# Editing a minibinder against an ECF sigma factor

Our target was the RNA polymerase sigma-24 subunit, ECF subfamily, from Actinomycetes.

Its sequence, possibly a single domain of the protein, was: MRVPGVEQERKEFADFYQRCRDNCLRAVLAATGDRALAEDLVAEAFARAWASWRKVSRHPAPAAWVVRTALNVRVSWWRRRRREIALDGHDLPRLDDDVRDVDQAMLAAIRRLPKRQREVIVLRVWLDLDTNTVADELGISPRTVAVHLSRATAALRAQFVPVTS

We started from this 89-residue minibinder: MTKKEIMLKIMFLIGKINDLGDEVLDLGFILADKVEDYVDGEISVKEAKEAFEELKNAVNEHGDKVSDRAKKLLKEIEEYIKKAEEEEQ

Modelled complex:
């Protein structure tokens, strides 16, 4: 007979995965620009979340934990892969053909933002984290988060503002 | 193969079968749970094998919708379980 607490933790993780996986993937894709790499990084991050689920489930922002983990793994993999992969003298980003026109335009716009603005918009909008939580995640003040969010929103609005007049 | 490596392969498989339906996805997480319990010494490999075969059968019912990567991951996990069975003998 299975212990109810163990099955409950599996169901909680499965529910978390189903609710959050796509937005986590979108966030990592925004940082990497490479769909295949983003999928690998997200799988690694969720595997780590599974291994530490009791800790991660108590985290104020478990989805942000997953995205941060994926990006930390990315730094290690990127440095090792560039040294070990035999590519020609340039490293072209690979664009996924599965990207829809609207998603592609929004992703491109977000990728053109300065790094901190991109990070703040992803955490505030896609992961729905409040300002204080974003500040803690990025190691910056809540006022700085608000400034980055305001600038990111303005830049995106200028690119996607519908005609109101 | 380490605990980390097999759990990563299972999580990668879960990502590749995510769009096949909630029942298939739930079987994927059941497999993750059983393999983890096996690696931790809490159950025999028989229970992990049973969970794997249920998942494999459910995935195979989707035919051409199953990616080559998912099929490869299934084969790799099957080889892990078969080796684990041999080591129990």
């Amino acid at each position: 007979m299975r212990v109810p607490g163990v099955e409950q933790e599996r169901k909680e993780f499965a529910d978390f995965y189903q609710r959050c996986r796509d937005n986590c993937l979108r966030a990592v894709l925004a940082a990497t620009g490479d769909r295949a790499l983003a999928e690998d990084l997200v799988a690694e991050a969720f595997a780590r979340a599974w291994a530490s689920w009791r800790k991660v489930s108590r985290h104020p922002a478990p989805a942000a934990w997953v995205v941060r983990t994926a990006l930390n793994v990315r730094v290690s993999w990127w440095r090792r892969r560039r040294r070990e992969i035999a590519l020609d003298g340039h490293d072209l980003p690979r664009l996924d053909d599965d990207v829809r026109d609207v998603d592609q335009a929004m992703l491109a716009a977000i990728r053109r933002l300065p790094k901190r603005q991109r990070e703040v918009i992803v955490l505030r909008v896609w992961l729905d984290l409040d300002t204080n939580t974003v500040a803690d995640e990025l190691g910056i003040s809540p006022r700085t988060v608000a400034v980055h969010l305001s600038r990111a929103t303005a830049a995106l609005r200028a690119q996607f503002v519908p005609v109101t007049s | 193969m380490t605990k980390k490596e097999i759990m990563l392969k299972i999580m990668f498989l879960i990502g590749k079968i995510n769009d096949l339906g909630d029942e298939v996805l739930d079987l994927g997480f059941i497999l993750a749970d059983k393999v983890e319990d096996y690696v931790d010494g809490e159950i025999s490999v028989k229970e992990a094998k049973e969970a794997f075969e249920e998942l494999k059968n459910a995935v195979n019912e989707h035919g051409d919708k199953v990616s080559d990567r998912a099929k490869k991951l299934l084969k790799e996990i099957e080889e892990y379980i078969k080796k684990a069975e041999e080591e129990e003998q």

Every structure and every change in binding described here was predicted by computation, and none was measured.

## Trial 1: F29→A and D33→N

We first examined F29→A with D33→N, and predicted binding was diminished. The comparison was with the template, meaning the best design so far, which here was the starting sequence. The edits removed an aromatic ring and a negative charge from the binder's second helix. Neither design could be placed reliably on the target, so contacts could not explain the decline, and both edits were dropped.

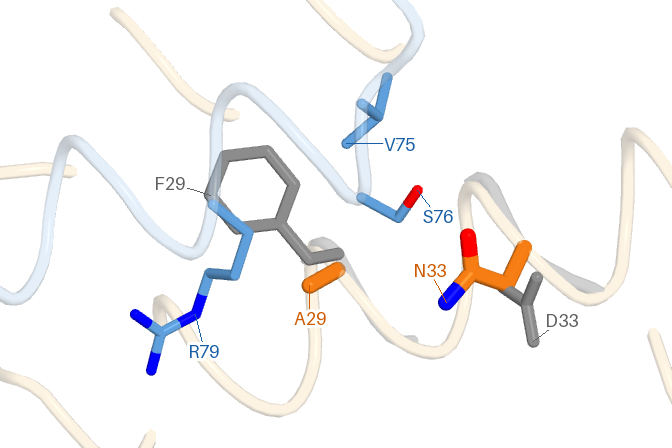
Binder edits F29→A and D33→N with target V75, S76 and R79, with old side chains in gray, new ones in orange and target residues in blue. In every panel, a dashed line is a polar contact in that particular model; the text counts only contacts that most of the models share.

## Trial 2: E36→L

Swapping in E36→L left a weaker predicted binder. An acidic side chain on the second helix became a hydrophobic one, unable to form salt bridges or hydrogen bonds. The binder's position was uncertain before and after, so the cause stayed open, and the template was kept.

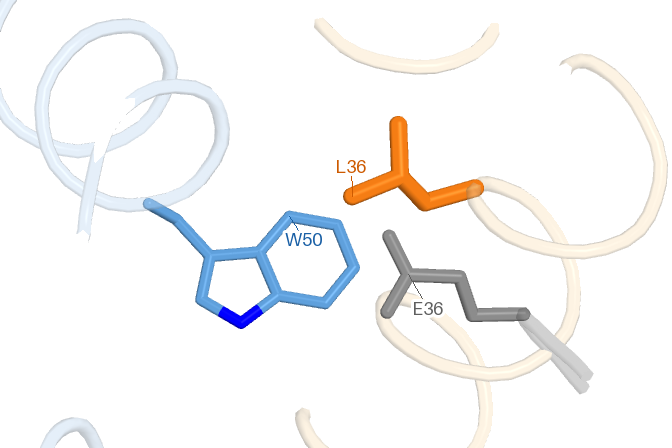
Binder edit E36→L with target W50.

## Trial 3: N18→Q and K34→W

The pair N18→Q and K34→W seemed to hurt modelled binding. One edit lengthened an amide on the first helix, and the other replaced a flexible positive side chain on the second with a bulky ring. There was still no dependable interface to inspect, and neither edit was carried forward.

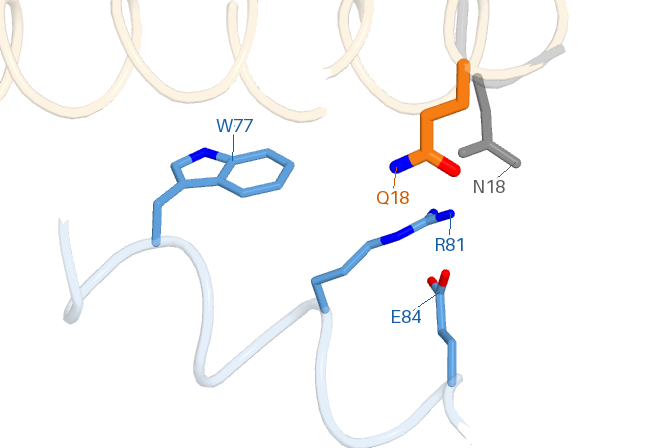
Binder edit N18→Q with target W77, R81 and E84.

## Trial 4: L8→M

The next change was L8→M, and the computed outcome was a decline in binding. This first-helix position stayed hydrophobic, trading a branched side chain for a more flexible one. Without a trustworthy arrangement of the two proteins, we could not say why that mattered. The starting design remained the template.

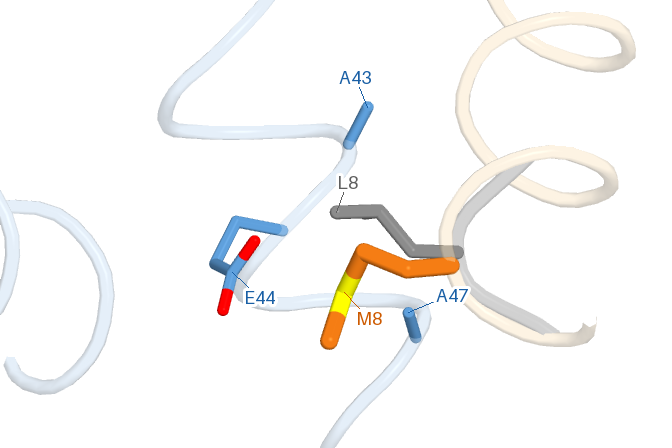
Binder edit L8→M with target A43, E44 and A47.

## Trial 5: D33→A

Introducing D33→A gave a large improvement in predicted binding. The binder, previously hard to place, now took a well-defined position, with A33 on its second helix resting against target R10.

Charge alone did not explain this, since an aspartate would ordinarily suit a nearby arginine. Perhaps the smaller alanine allowed a closer fit, or spared the cost of stripping water from a carboxylate. Alanine also favors a helix more than aspartate does. The earlier D33→N had removed the charge too, but it came with F29→A and so was no clean test. The design carrying D33→A became the template.

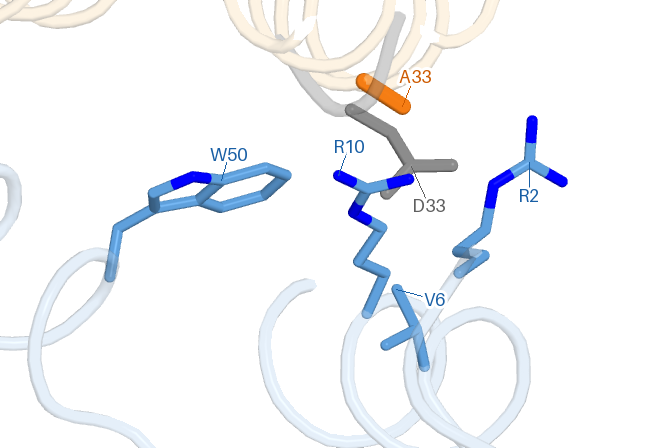
Binder edit D33→A with target R2, V6, R10 and W50.

## Trial 6: R69→E

When we examined R69→E, predicted binding was greatly diminished. In the template, R69 reached from the binder's fourth helix to form a salt bridge with target D40. Glutamate would have turned that attraction into repulsion, a plausible reason why the variant had no reliable position on the target. Arginine stayed.

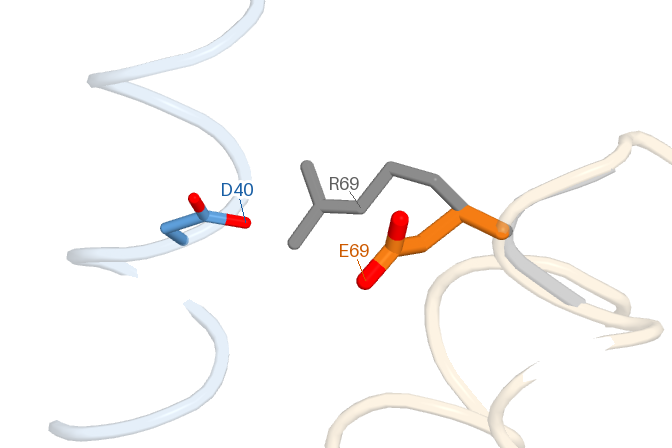
Binder edit R69→E with target D40.

## Trial 7: M7→K

Swapping in M7→K left a much weaker binder in the prediction. M7, on the binder's first helix, had lain against target W50, and with lysine there the whole arrangement became uncertain. The two side chains have similar reach, so the likelier problem was a charged tip where a nonpolar surface had covered the ring. The edit was set aside.

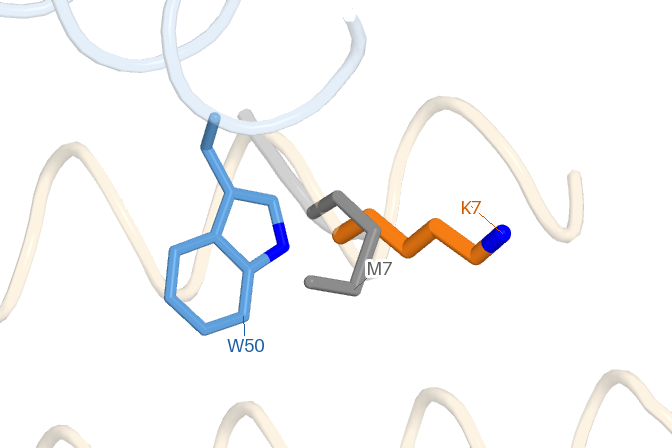
Binder edit M7→K with target W50.

## Trial 8: K16→Y and F29→V

Together, K16→Y and F29→V seemed to hurt computed binding badly. On the binder's first helix, K16 had formed a salt bridge with target E39, while on its second, F29 had nestled against target F13, A14 and Y17. Tyrosine lacked the charge for the first job, and valine probably lacked the reach for the second. The variant could not be placed with confidence, though either edit might have been responsible. Neither was kept.

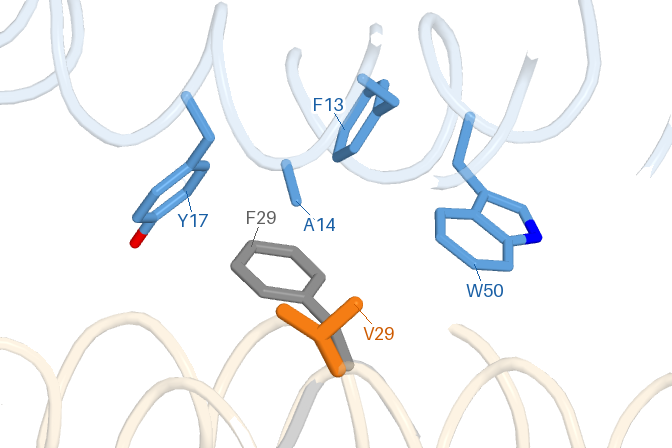
Binder edit F29→V with target F13, A14, Y17 and W50.

## Trial 9: F12→Y and N18→D

The binder next received F12→Y and N18→D, and the predicted outcome was a steep decline. Both sat on its first helix, where F12 had leaned on target D40 and A43, and N18 had only grazed target Y17, R21 and D22. Afterwards, no clear binding arrangement remained. The added hydroxyl may have been hard to accommodate, or the new acid may have repelled target D22, but the trial could not separate these possibilities. The template stood.

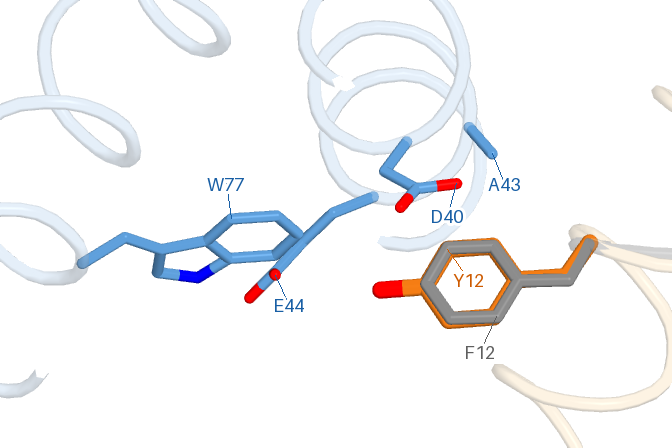
Binder edit F12→Y with target D40, A43, E44 and W77.

## Trial 10: M11→I

Introducing M11→I brought a large decline in modelled binding. From the binder's first helix, M11 had extended into a hydrophobic patch made of target F13, A43, F46, A47 and W50. Isoleucine kept only F46 and A47, suggesting that its shorter, branched shape could not span the patch.

Elsewhere, the backbone of binder G15 gained a hydrogen bond to target Y17, and binder D26 lost its hydrogen bond to target Q18. Simply being hydrophobic was apparently not enough at position 11, and the edit was dropped.

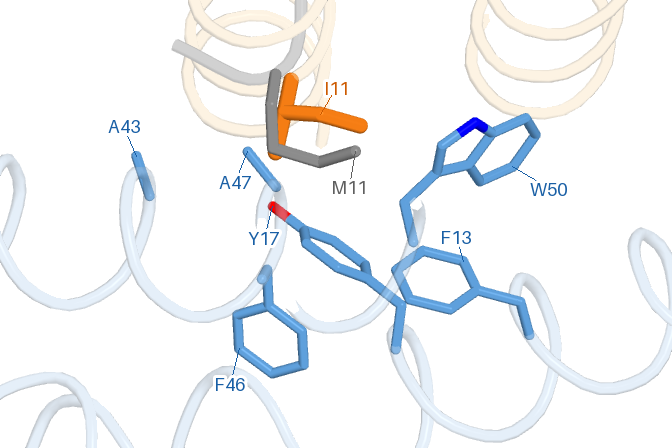
Binder edit M11→I with target F13, Y17, A43, F46, A47 and W50.

## Trial 11: N18→V

Here we examined N18→V, and predicted binding was sharply diminished. Binder N18 had merely brushed target Y17, R21 and D22, yet with valine the complex was no longer well defined. Such light contacts did not explain so large a loss. Valine may have suited the polar neighbors poorly, or its branching close to the backbone may have disturbed the first helix. Asparagine was retained.

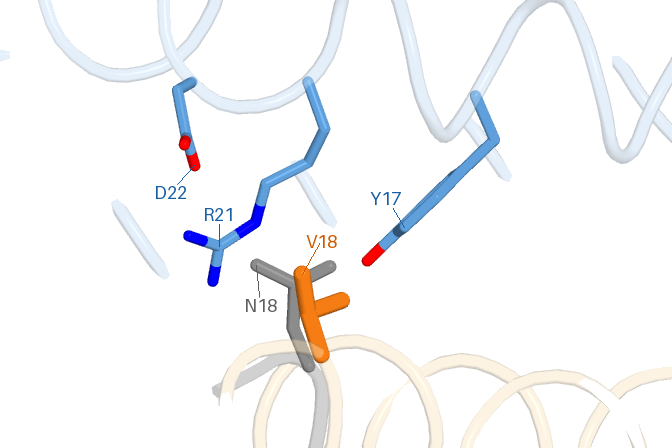
Binder edit N18→V with target Y17, R21 and D22.

## Trial 12: M11→A and F12→D

Swapping in M11→A and F12→D left a far weaker predicted binder, with no settled place on the target. Alanine removed most of the side chain that had covered the patch around target F13, F46 and W50. Next door, aspartate put a negative charge where the binder's ring had met target D40 and A43. Lost packing and repulsion were both reasonable suspects, and neither edit went forward.

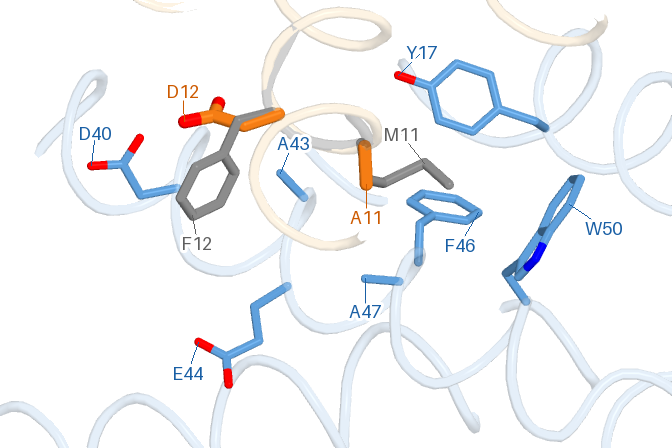
Binder edits M11→A and F12→D with target Y17, D40, A43, E44, F46, A47 and W50.

## Trial 13: M7→V

The edit M7→V seemed to do considerable harm to predicted binding. Where methionine had rested on target W50, valine scarcely reached it. One helical turn away, binder M11 also lost its contacts with target A43 and F46. Taken with the lysine result, this suggested that position 7 needed both length and nonpolar character. The template kept its methionine.

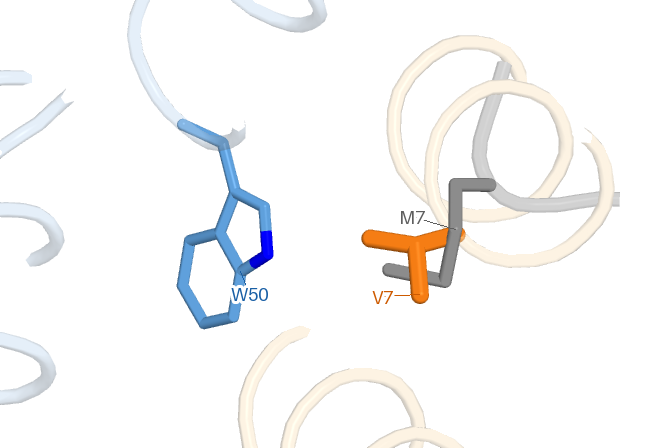
Binder edit M7→V with target W50.

## Trial 14: E42→D

The change E42→D was made, and the computed outcome was essentially no change in binding. E42, in a binder loop, had formed a hydrogen bond to the backbone of target M1, and aspartate made the same bond. The shorter acid apparently served about as well, and the template stayed as it was.

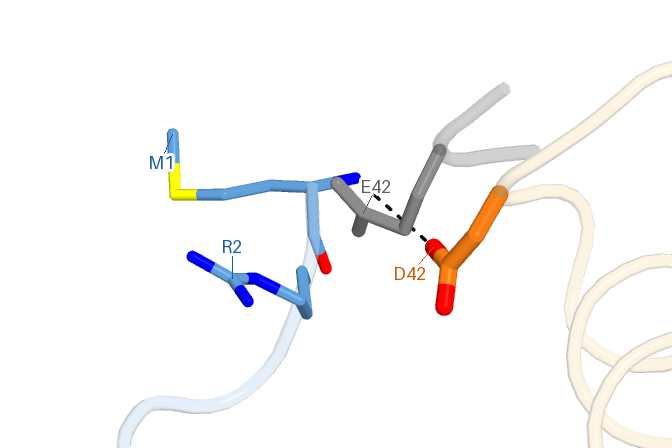
Binder edit E42→D with target M1 and R2.

## Trial 15: L25→D

Introducing L25→D produced a large drop in predicted binding. L25, on the binder's second helix, had sat against target Y17 and Q18, whereas the aspartate variant could not be positioned reliably. A short, charged side chain was probably a poor substitute for leucine's hydrocarbon surface beside the tyrosine ring. The edit was discarded.

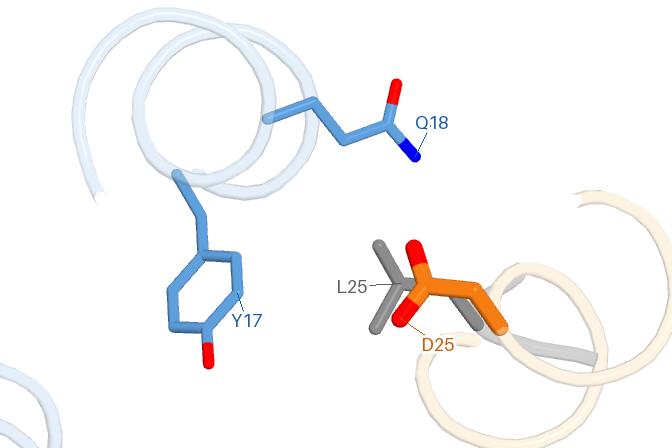
Binder edit L25→D with target Y17 and Q18.

## Trial 16: M11→F and I43→V

We examined M11→F with I43→V, and predicted binding was enhanced. Binder F11 kept methionine's contacts with target F13, F46, A47 and W50, giving up the one with A43. Binder position 43, in a loop, made no consistent contact before or after. Elsewhere, binder K16 gained a salt bridge with target D91, and binder A33 came to rest against target W50.

A broad aromatic ring plausibly suited this aromatic patch, covering what isoleucine had failed to reach. Still, neither edit was tried alone, so the gain belonged to the pair. Both went into the new template.

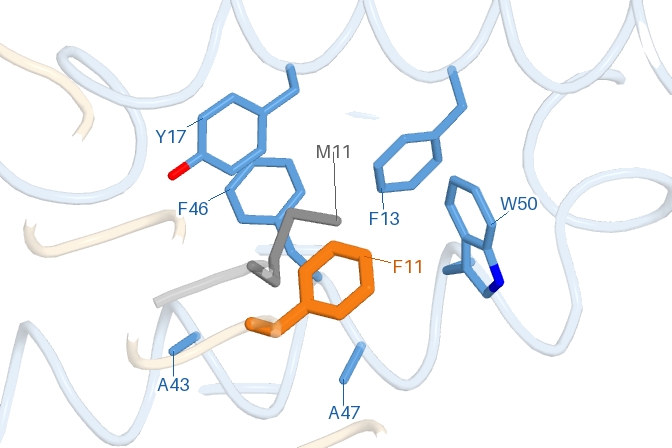
Binder edit M11→F with target F13, Y17, A43, F46, A47 and W50.

## Trial 17: L25→R

Swapping in L25→R left a binder predicted to be about as good as the template. Arginine lay against target Y17 and Q18 as leucine had, although binder K16 lost its salt bridge with target D91 and binder D26 lost its hydrogen bond to target Q18.

Charge as such was therefore tolerated at position 25. Arginine's long hydrocarbon stem could presumably stand in for leucine in a way that aspartate could not. With no clear gain, the template kept leucine.

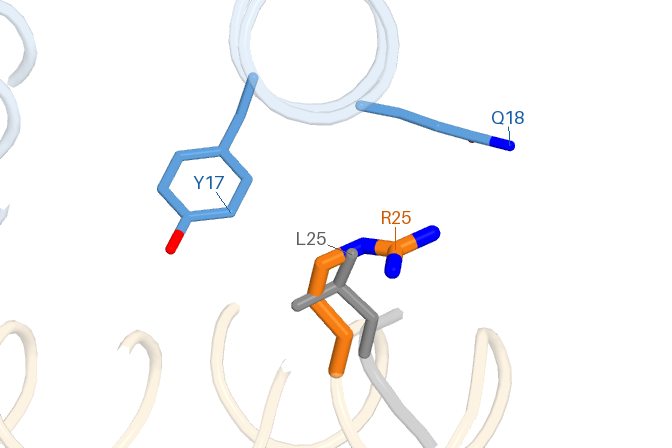
Binder edit L25→R with target Y17 and Q18.

## The design with D33→A, M11→F and I43→V

The best design overall carried D33→A, M11→F and I43→V. It was predicted to bind far better than the starting design, and its interface was modelled with confidence.

Its sequence was: MTKKEIMLKIFFLIGKINDLGDEVLDLGFILAAKVEDYVDGEVSVKEAKEAFEELKNAVNEHGDKVSDRAKKLLKEIEEYIKKAEEEEQ

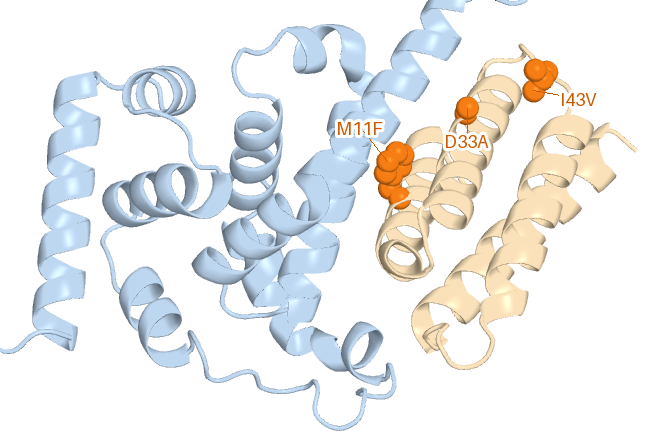
The whole final complex, with the target in pale blue, the binder in pale orange and the side chains changed by D33→A, M11→F and I43→V as orange spheres.

## What this target wanted from a binder

The predictions favored nonpolar side chains on the binder's first two helices, covering the target's aromatic surface around F13, Y17, F46 and W50. Binder position 11 called for a large side chain with reach, phenylalanine in the best design, and position 7 for a long, uncharged one such as methionine. Position 25 accepted leucine or arginine against target Y17 and Q18. At position 33, beside target R10 and W50, a small alanine brought the largest predicted gain. Binder F12 and F29 added aromatic packing, though neither was edited alone.

Around that core, the predictions favored complementary charges. Binder R69 paired with target D40 and D88, binder K16 with target E39 and D91, and binder E36 and D37 with target R10. Binder N18, beside target R21, was best left as asparagine among the variants tried. Some like charges remained close, with binder K4, K34 and R69 near target R48, R2 and R81 respectively, and the first two of these pairings were never tested in isolation.

What the predictions disfavored was reversing the charge at binder position 69, having aspartate at 25 or 33, or placing lysine at 7. They also went against side chains that branch close to the backbone at positions 7, 11 and 18, where even exchanging one hydrophobic residue for another could carry a large predicted cost.